User: How does a nanobody grip a mostly helical patch where a few greasy side chains sit among charges and exposed backbone? The target is a bacterial ParB/Sulfiredoxin domain-containing protein.

Target sequence: MSDPLKPLHSDTSLVKSKLEYFSSLSDGALKASLQPGQKDSLKARPDGTLLDGHHRIAILRSRGVDVDALPREIIAKN

Starting nanobody: EVQLVESGGGVVQPGGSLRLSCVASRIDVSLYIMAWYRQTPGNQRDWLATIWPNGVLSYADSVKGRFTVSRDNAKNTVYLQMNSLRPEDTALYYCRDTTTGYWGQGTLVTVSS

A model of the two together, with the target as the first chain:
Amino acid sequence: MSDPLKPLHSDTSLVKSKLEYFSSLSDGALKASLQPGQKDSLKARPDGTLLDGHHRIAILRSRGVDVDALPREIIAKN
Amino acid sequence: EVQLVESGGGVVQPGGSLRLSCVASRIDVSLYIMAWYRQTPGNQRDWLATIWPNGVLSYADSVKGRFTVSRDNAKNTVYLQMNSLRPEDTALYYCRDTTTGYWGQGTLVTVSS
């Protein structure tokens, strides 16, 4: 079971232009862009710390999607 | 504890308008991702609109052009302006602090022909 995703930064640090762009996309398009194997796939540490995907995850979460159940690439420690 | 109190629901005729309010306590609505949802009996809650801390607004396709989300930071209140209401808009309407996951109690909107 995957740990809940934990954002690195507060919601106030999200970039307006990225929010506007990604908010124009459907849930399906957002989820597809996050799939493992994609260039900008959802990346997190084993403990759930988000490493990539912050804007897209915030948007999906705000839409009621269970983001903790989405596939992710686990990035072990460097 | 965070509390969210929705109000402004009621009975309106098709084509009418209502403005819903969500008054928050113990959080500053300007710093959190706030969203509106609605629910009919036996169904999941449907997302309607989100207002972001930086002022970005986003809407579900089903309400785009008819509903407007806004906030008044001095009153710590989020609003949903609903225009051109239809019978299918009849539902219990909720606001939510999607950052921390808190829900309000809901306010009932009935649109009857």
């Amino acid at each position: 079971m995957s740990d809940p995703l934990k954002p690195l930064h507060s919601d106030t640090s999200l970039v307006k232009s990225k929010l506007e762009y990604f908010s124009s996309l459907s849930d399906g398009a957002l989820k597809a862009s996050l799939q493992p194997g994609q260039k900008d796939s959802l990346k997190a540490r084993p403990d759930g710390t988000l490493l990539d995907g912050h804007h897209r995850i915030a948007i999906l979460r705000s839409r009621g999607v269970d983001v903790d159940a989405l596939p992710r690439e686990i990035i072990a420690k460097n | 504890e965070v509390q969210l109190v929705e109000s402004g629901g009621g009975v309106v005729q098709p084509g009418g308008s209502l403005r819903l309010s969500c008054v928050a306590s113990r959080i500053d609505v300007s710093l959190y991702i706030m969203a509106w949802y609605r629910q009919t009996p036996g169904n999941q809650r449907d997302w309607l609109a989100t207002i972001w801390p930086n002022g970005v607004l986003s809407y579900a396709d089903s309400v785009k052009g008819r509903f407007t989300v806004s906030r008044d930071n001095a009153k710590n209140t989020v609003y949903l302006q609903m225009n051109s209401l239809r019978p299918e808009d009849t539902a219990l309407y909720y606001c939510r602090d999607t950052t921390t996951g808190y829900w309000g109690q809901g306010t009932l909107v009935t649109v009857s022909s």

Advisor: It has to cover the greasy parts while giving buried polar groups hydrogen-bond partners. All structures and outcomes here are a model's predictions, not measurements. Numbering is sequential along each chain, not antibody-style. Swaps are always in the binder, and each variant is compared with the working design, the best so far.

User: In CDR2, Val56 rests against target Lys16, Leu19 and Glu20; in CDR3, Thr99 hydrogen-bonds to target Asp11. Assess whether isoleucine in place of Val56, with methionine in place of Thr99, damages binding.

Advisor: It does; predicted binding suffers. Isoleucine keeps valine's partners, but methionine leaves Asp11 for target Pro7 and Arg61, and binder Asn54 loses its hydrogen bond. The lost bonds may be the cost.

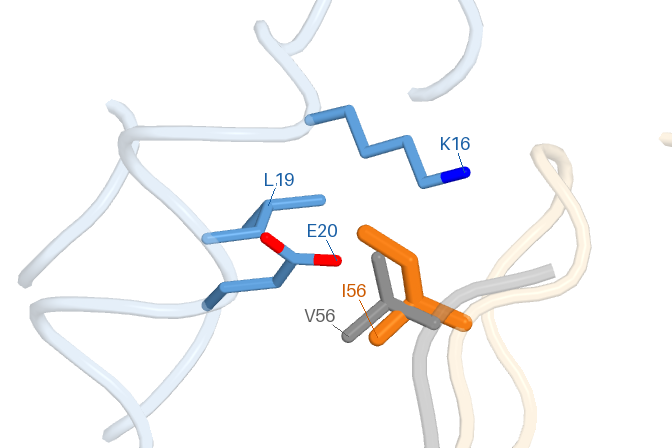
Isoleucine in place of Val56 beside Lys16, Leu19 and Glu20, with the old side chain gray, the new orange and target residues blue. Here and below, any dashes link polar atoms that lie close in one sampled model; the text follows the consensus of the predictions, so the two can differ.

User: Thr50 in CDR2 hydrogen-bonds to target Ser62. Assume phenylalanine replaces it. Is binding predicted to drop?

Advisor: Yes, sharply. The model cannot place the binder reliably. A ring with no hydroxyl probably suits this polar spot poorly.

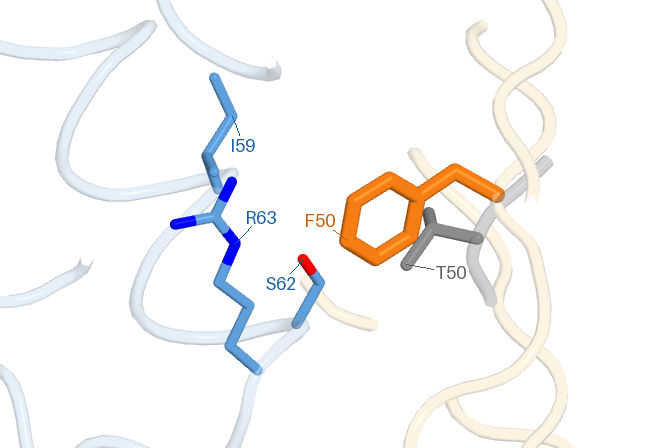
Phenylalanine in place of Thr50, with target Ile59, Ser62 and Arg63.

User: Asn54 in CDR2 bonds to the target's Leu14 backbone and touches Lys16. Predict the outcome of leucine in its place.

Advisor: Complex formation is predicted to be disfavoured. Leucine still touches Lys16 but has no amide, which likely leaves that backbone without a partner.

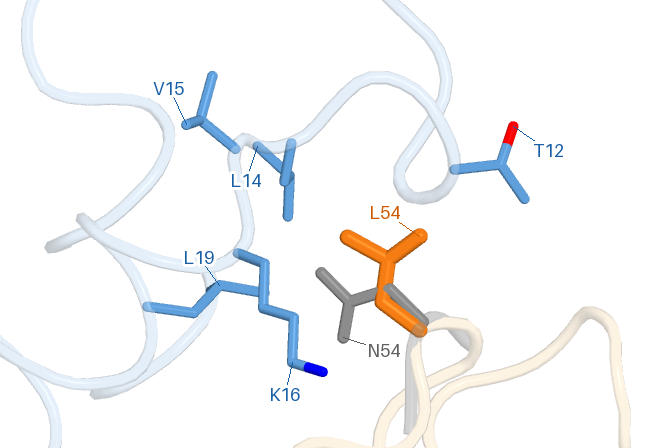
Leucine in place of Asn54, with target Thr12, Leu14, Lys16 and Leu19.

User: Is binding better with glutamine in place of that same Asn54, or not?

Advisor: Much better, the prediction says. Glutamine bonds to the backbone of target Asp11, Thr12 and Leu14 and lies against Lys16 and Leu19. Binder Tyr37 also gains a bond to target Gly64. The extra methylene seems to bring the amide within reach of more backbone. Gln54 joins the working design.

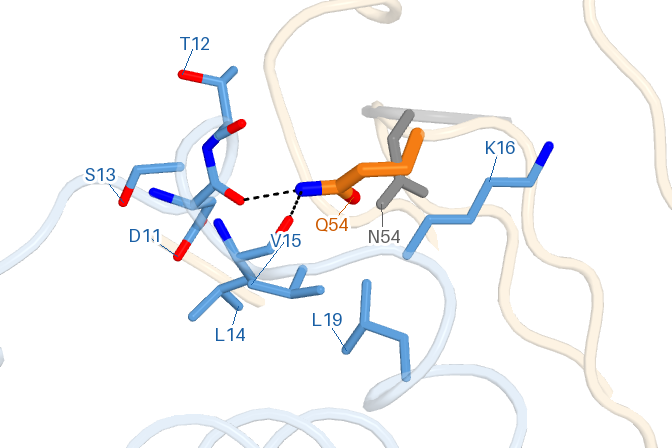
Glutamine in place of Asn54, with target Asp11, Thr12, Leu14, Lys16 and Leu19.

User: Val56 covers target Lys16, Leu19 and Glu20, and Ser58 grazes target Ser23. What's the verdict on lysine in place of Val56 and leucine in place of Ser58?

Advisor: Strongly unfavourable in the model, with no trustworthy complex. Lysine beside Lys16 could be repelled, but either swap may be responsible.

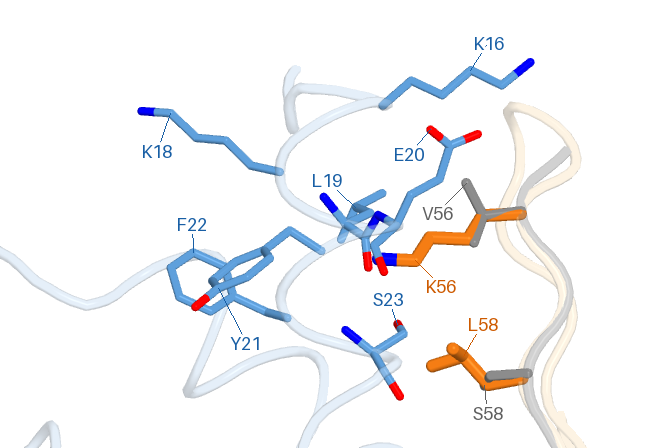
Lysine in place of Val56 and leucine in place of Ser58, laid onto the earlier pose near target Lys16, Glu20 and Ser23.

User: Leu31 in CDR1 touches target Thr12, and Thr98 touches target Ser62. Do histidine in place of Leu31 and serine in place of Thr98 damage binding?

Advisor: They don't; predicted binding is stable. Both keep their partners, suggesting neither contact needs the exact original shape. The working design stays.

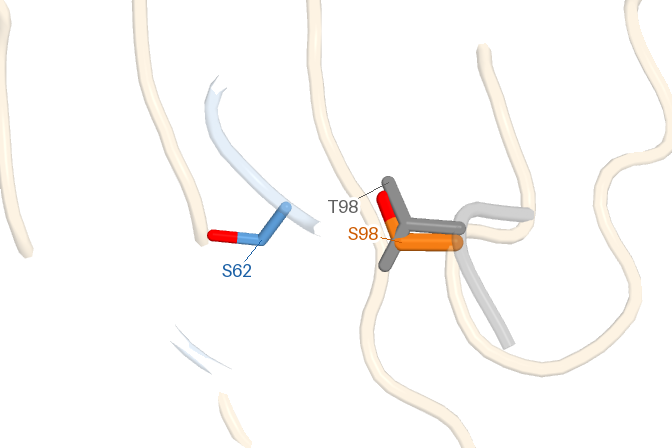
Serine in place of Thr98, with target Ser62.

User: Thr50 and Thr99 bond to target Ser62 and Asp11, respectively. Assume alanine in place of Thr50 and serine in place of Thr99. Does predicted binding drop?

Advisor: Yes. Neither holds a lasting contact, and binder Tyr37 lets go of target Arg63 and Gly64. Alanine has no hydroxyl, and serine may be too mobile to hold threonine's bond.

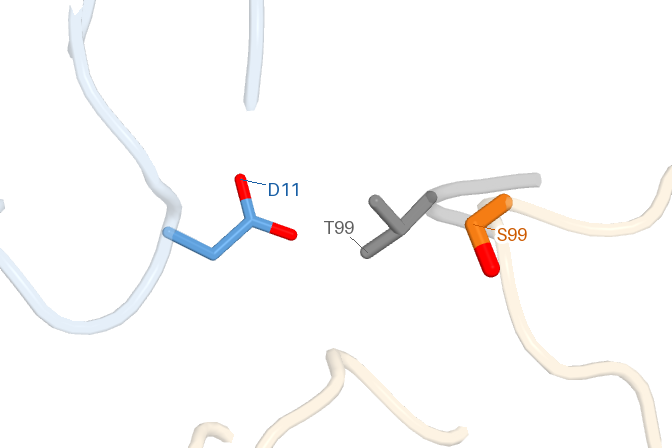
Serine in place of Thr99, with target Asp11.

User: Tyr32 has no regular target partner, while Trp52 sits on target Leu19, Ala58 and Ile59. Predict the outcome of arginine in place of Tyr32 and phenylalanine in place of Trp52.

Advisor: Complex formation is predicted to be favoured. Phenylalanine keeps Leu19 and Ile59, arginine brushes target Asp11, and binder Ile33 gains a backbone bond to Asp11. The smaller ring may let the loops settle closer, though neither swap is tested alone. Both carry forward.

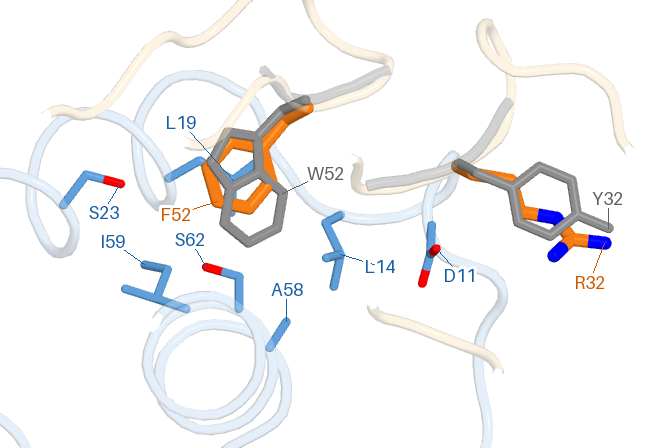
Phenylalanine in place of Trp52 and arginine in place of Tyr32, with target Asp11, Leu19, Ala58 and Ile59.

User: Ile33 holds target Asp11, and Thr98 touches target Ser62. Is binding better with tyrosine in place of Ile33 and tryptophan in place of Thr98?

Advisor: No, it's predicted to be far worse. Tyrosine spreads to target Ala58 and Ser62 and tryptophan meets Arg61, but binder positions 33 and 99 lose their bonds to Asp11. The added bulk may prise these loops away.

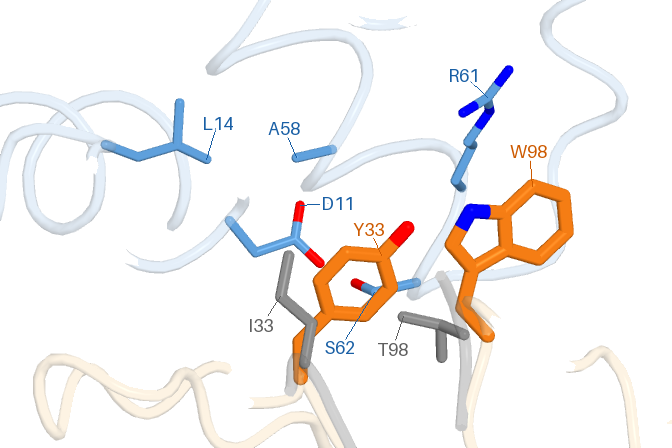
Tyrosine in place of Ile33 and tryptophan in place of Thr98, with target Asp11, Ala58, Arg61 and Ser62.

User: Phe52 covers target Leu19 and Ile59, and Thr99 bonds to target Asp11. What's the verdict on isoleucine in place of Phe52 and histidine in place of Thr99?

Advisor: Unfavourable, with much weaker predicted binding. Isoleucine reaches only Leu19, histidine merely skims Asp11, and binder Tyr37 loses target Gly64. Plausibly two anchors loosen at once.

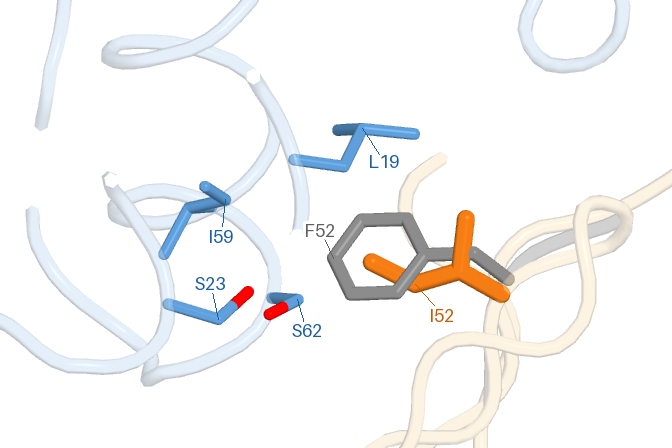
Isoleucine in place of Phe52, with target Leu19 and Ile59.

User: Ser58 lightly touches target Ser23 and Arg63, while Thr100 has no steady partner. Assess whether asparagine in place of Ser58 and arginine in place of Thr100 damage binding.

Advisor: They don't; predicted binding improves. Asparagine bonds to both Arg63 and the Ser23 backbone, and binder Trp47 gains a bond to the target's Ser62 backbone. Arginine finds no lasting partner, so the bridging amide is the likelier cause, though that is unproven. Both enter the working design.

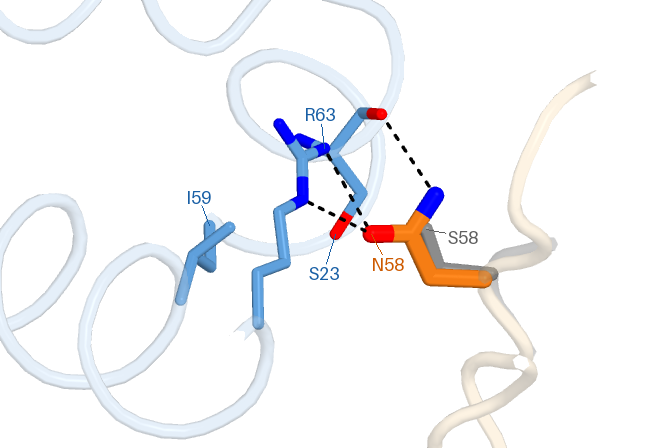
Asparagine in place of Ser58, with target Ser23, Ile59 and Arg63.

User: Asn58 links target Ser23 and Arg63, and Phe52 covers target Leu19 and Ile59. Assume tyrosine in place of Phe52 and glutamate in place of Asn58. Is binding predicted to drop?

Advisor: Yes, steeply, and no dependable pose emerges. Tyrosine might bury a hydroxyl among greasy groups, while glutamate cannot donate hydrogen bonds as asparagine does.

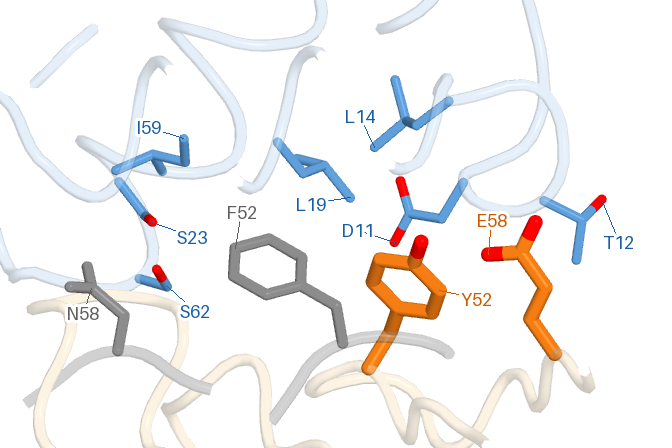
Tyrosine in place of Phe52 and glutamate in place of Asn58, with target Leu19, Ser23, Ile59 and Ser62.

User: Thr50 still bonds to target Ser62, and Thr99 to target Asp11. Predict the outcome of tyrosine in place of Thr50 and glutamine in place of Thr99.

Advisor: Complex formation is predicted to be about unaffected. Tyrosine bonds to target Ser23 and Arg63, and glutamine to Ser62 and the Ala58 backbone, while binder Trp47 and Asn58 each lose a bond. Gains seem to offset losses, and the pair isn't kept. Position 50 can apparently take a ring here, perhaps because this one carries a hydroxyl.

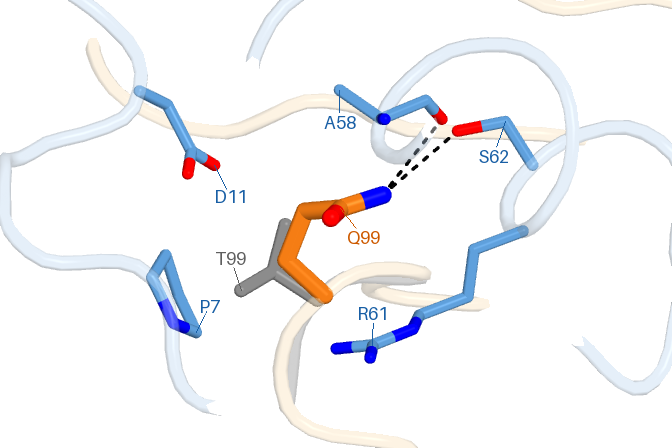
Glutamine in place of Thr99, with target Asp11, Ala58, Arg61 and Ser62.

User: Val56 lies across target Lys16, Leu19 and Glu20. Is binding better with aspartate in its place?

Advisor: No, it's modelled as worse. Aspartate forms a salt bridge with Lys16 but also sits near Glu20. Repulsion, plus a charge against greasy Leu19, probably outweighs the bridge.

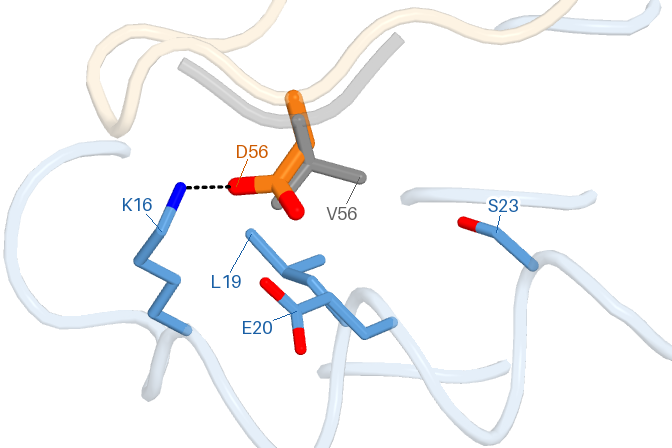
Aspartate in place of Val56, with target Lys16, Leu19 and Glu20.

User: Phe52 meets target Leu19 and Ile59, and Thr98 meets target Ser62. What's the verdict on leucine in place of each?

Advisor: Very unfavourable for predicted binding, with the docking left uncertain. Position 52 may need a flat ring, or leucine may crowd position 98.

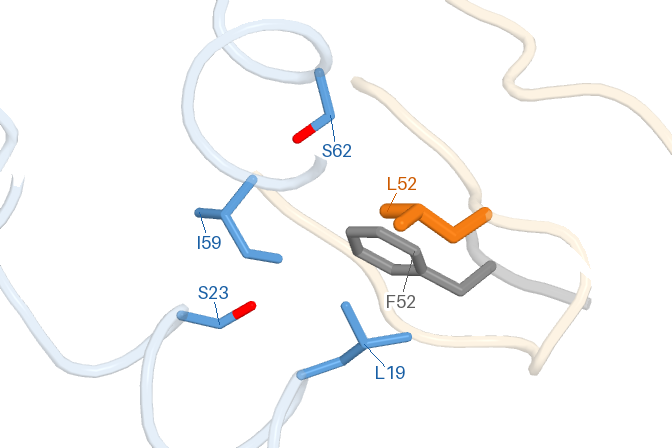
Leucine in place of Phe52, with target Leu19, Ile59 and Ser62.

User: Arg32 just brushes target Asp11, and Arg96 target Arg61. Do isoleucine in place of Arg32 and methionine in place of Arg96 damage binding?

Advisor: They don't; computed binding holds steady. Isoleucine stays marginal, methionine has no regular contact, and binder Arg100 gains a salt bridge with Asp11. Both replaced arginines look dispensable, but the working design stays.

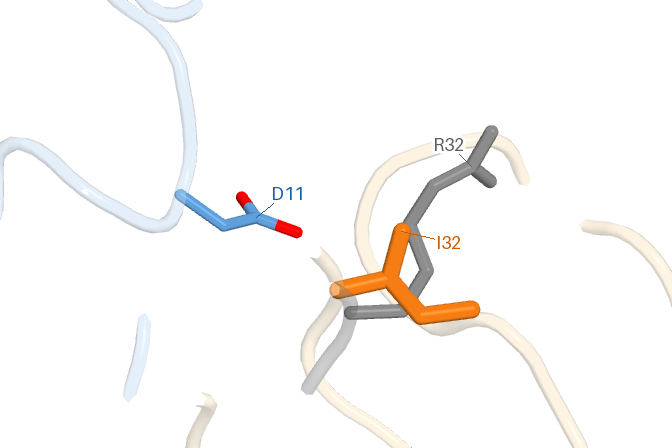
Isoleucine in place of Arg32, with target Asp11.

User: Leu31 touches target Thr12, and Arg32 skims target Asp11. Assume methionine in place of Leu31 and glutamine in place of Arg32. Is binding predicted to drop?

Advisor: No, it's predicted to stay level. Both keep the same contacts, as might be expected at a tolerant rim. Neither is kept.

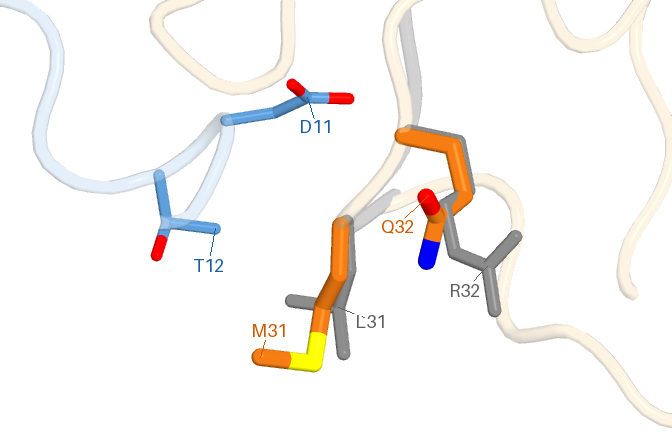
Methionine in place of Leu31 and glutamine in place of Arg32, with target Asp11 and Thr12.

User: Pro53 rests on target Asp11 and Thr12. Predict the outcome of leucine in its place.

Advisor: The complex is predicted to be disfavoured. Leucine keeps both partners, yet binder Ile33 and Trp47 lose hydrogen bonds and Leu31 leaves Thr12. Proline's rigidity probably helps position its neighbours.

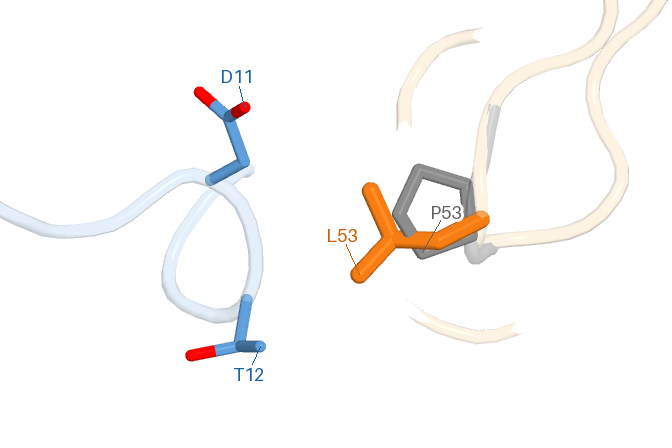
Leucine in place of Pro53, with target Asp11 and Thr12.

User: Ile33 holds target Asp11, and Thr98 touches target Ser62. Is binding better with arginine in place of Ile33 and asparagine in place of Thr98?

Advisor: No, far worse by prediction. Arginine makes a salt bridge with Asp11 and bonds to the target's Ala58 backbone, but its own backbone bond to Asp11 goes. Asparagine makes only faint contact, and binder Tyr37 loses its bonds to target Ser62 and Gly64. The binder may shift to accommodate the long side chain.

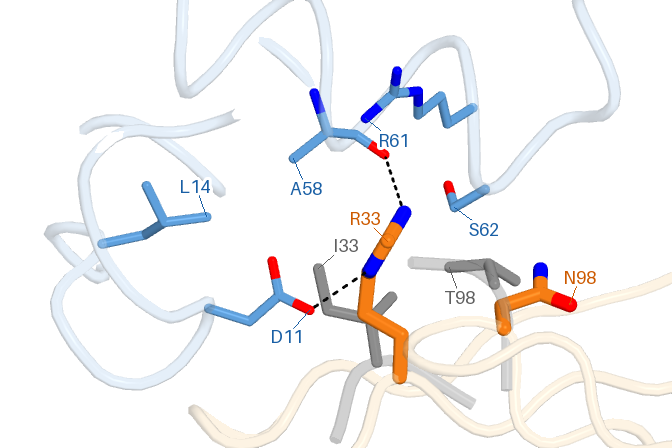
Arginine in place of Ile33 and asparagine in place of Thr98, with target Asp11, Ala58, Arg61 and Ser62.

User: Which design comes out best?

Advisor: The one carrying Arg32, Phe52, Gln54, Asn58 and Arg100. It is predicted to bind far better than the start, with a confidently modelled interface.

Final sequence: EVQLVESGGGVVQPGGSLRLSCVASRIDVSLRIMAWYRQTPGNQRDWLATIFPQGVLNYADSVKGRFTVSRDNAKNTVYLQMNSLRPEDTALYYCRDTTRGYWGQGTLVTVSS

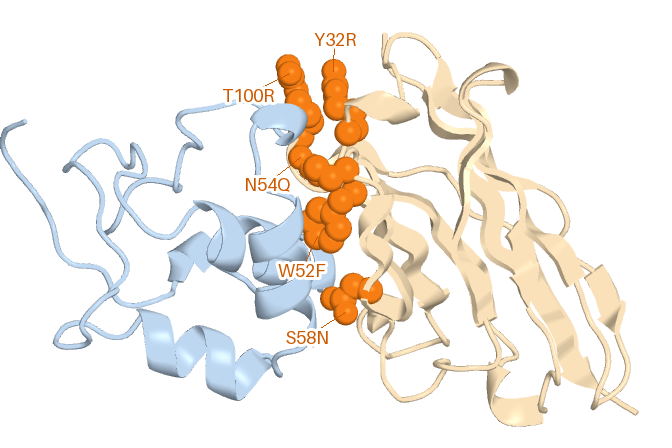
The final complex, target pale blue and binder pale orange, with side chains that differ from the start as orange spheres.

User: What does this target want from a binder?

Advisor: The predictions favour a compact greasy centre edged with neutral hydrogen bonders. The clearest gain is binder Gln54, reaching the target backbone at Asp11, Thr12 and Leu14. Nearby, they favour Phe52 over target Leu19 and Ile59, a rigid Pro53, an uncharged Val56, and Asn58 between target Ser23 and Arg63.

Binder Ile33 and Thr99 hold target Asp11, while Thr50, a small residue at 98, and framework Tyr37 and Trp47 hold the stretch around target Ser62. Binder positions 31 and 32 look flexible.

The predictions discourage removing the hydrogen-bonding group at 50 or 54 and putting a charge at 56. On the evidence of paired swaps only, they also discourage non-aromatic residues at 52 and larger ones at 33 and 98. A new salt bridge is no guarantee of better predicted binding.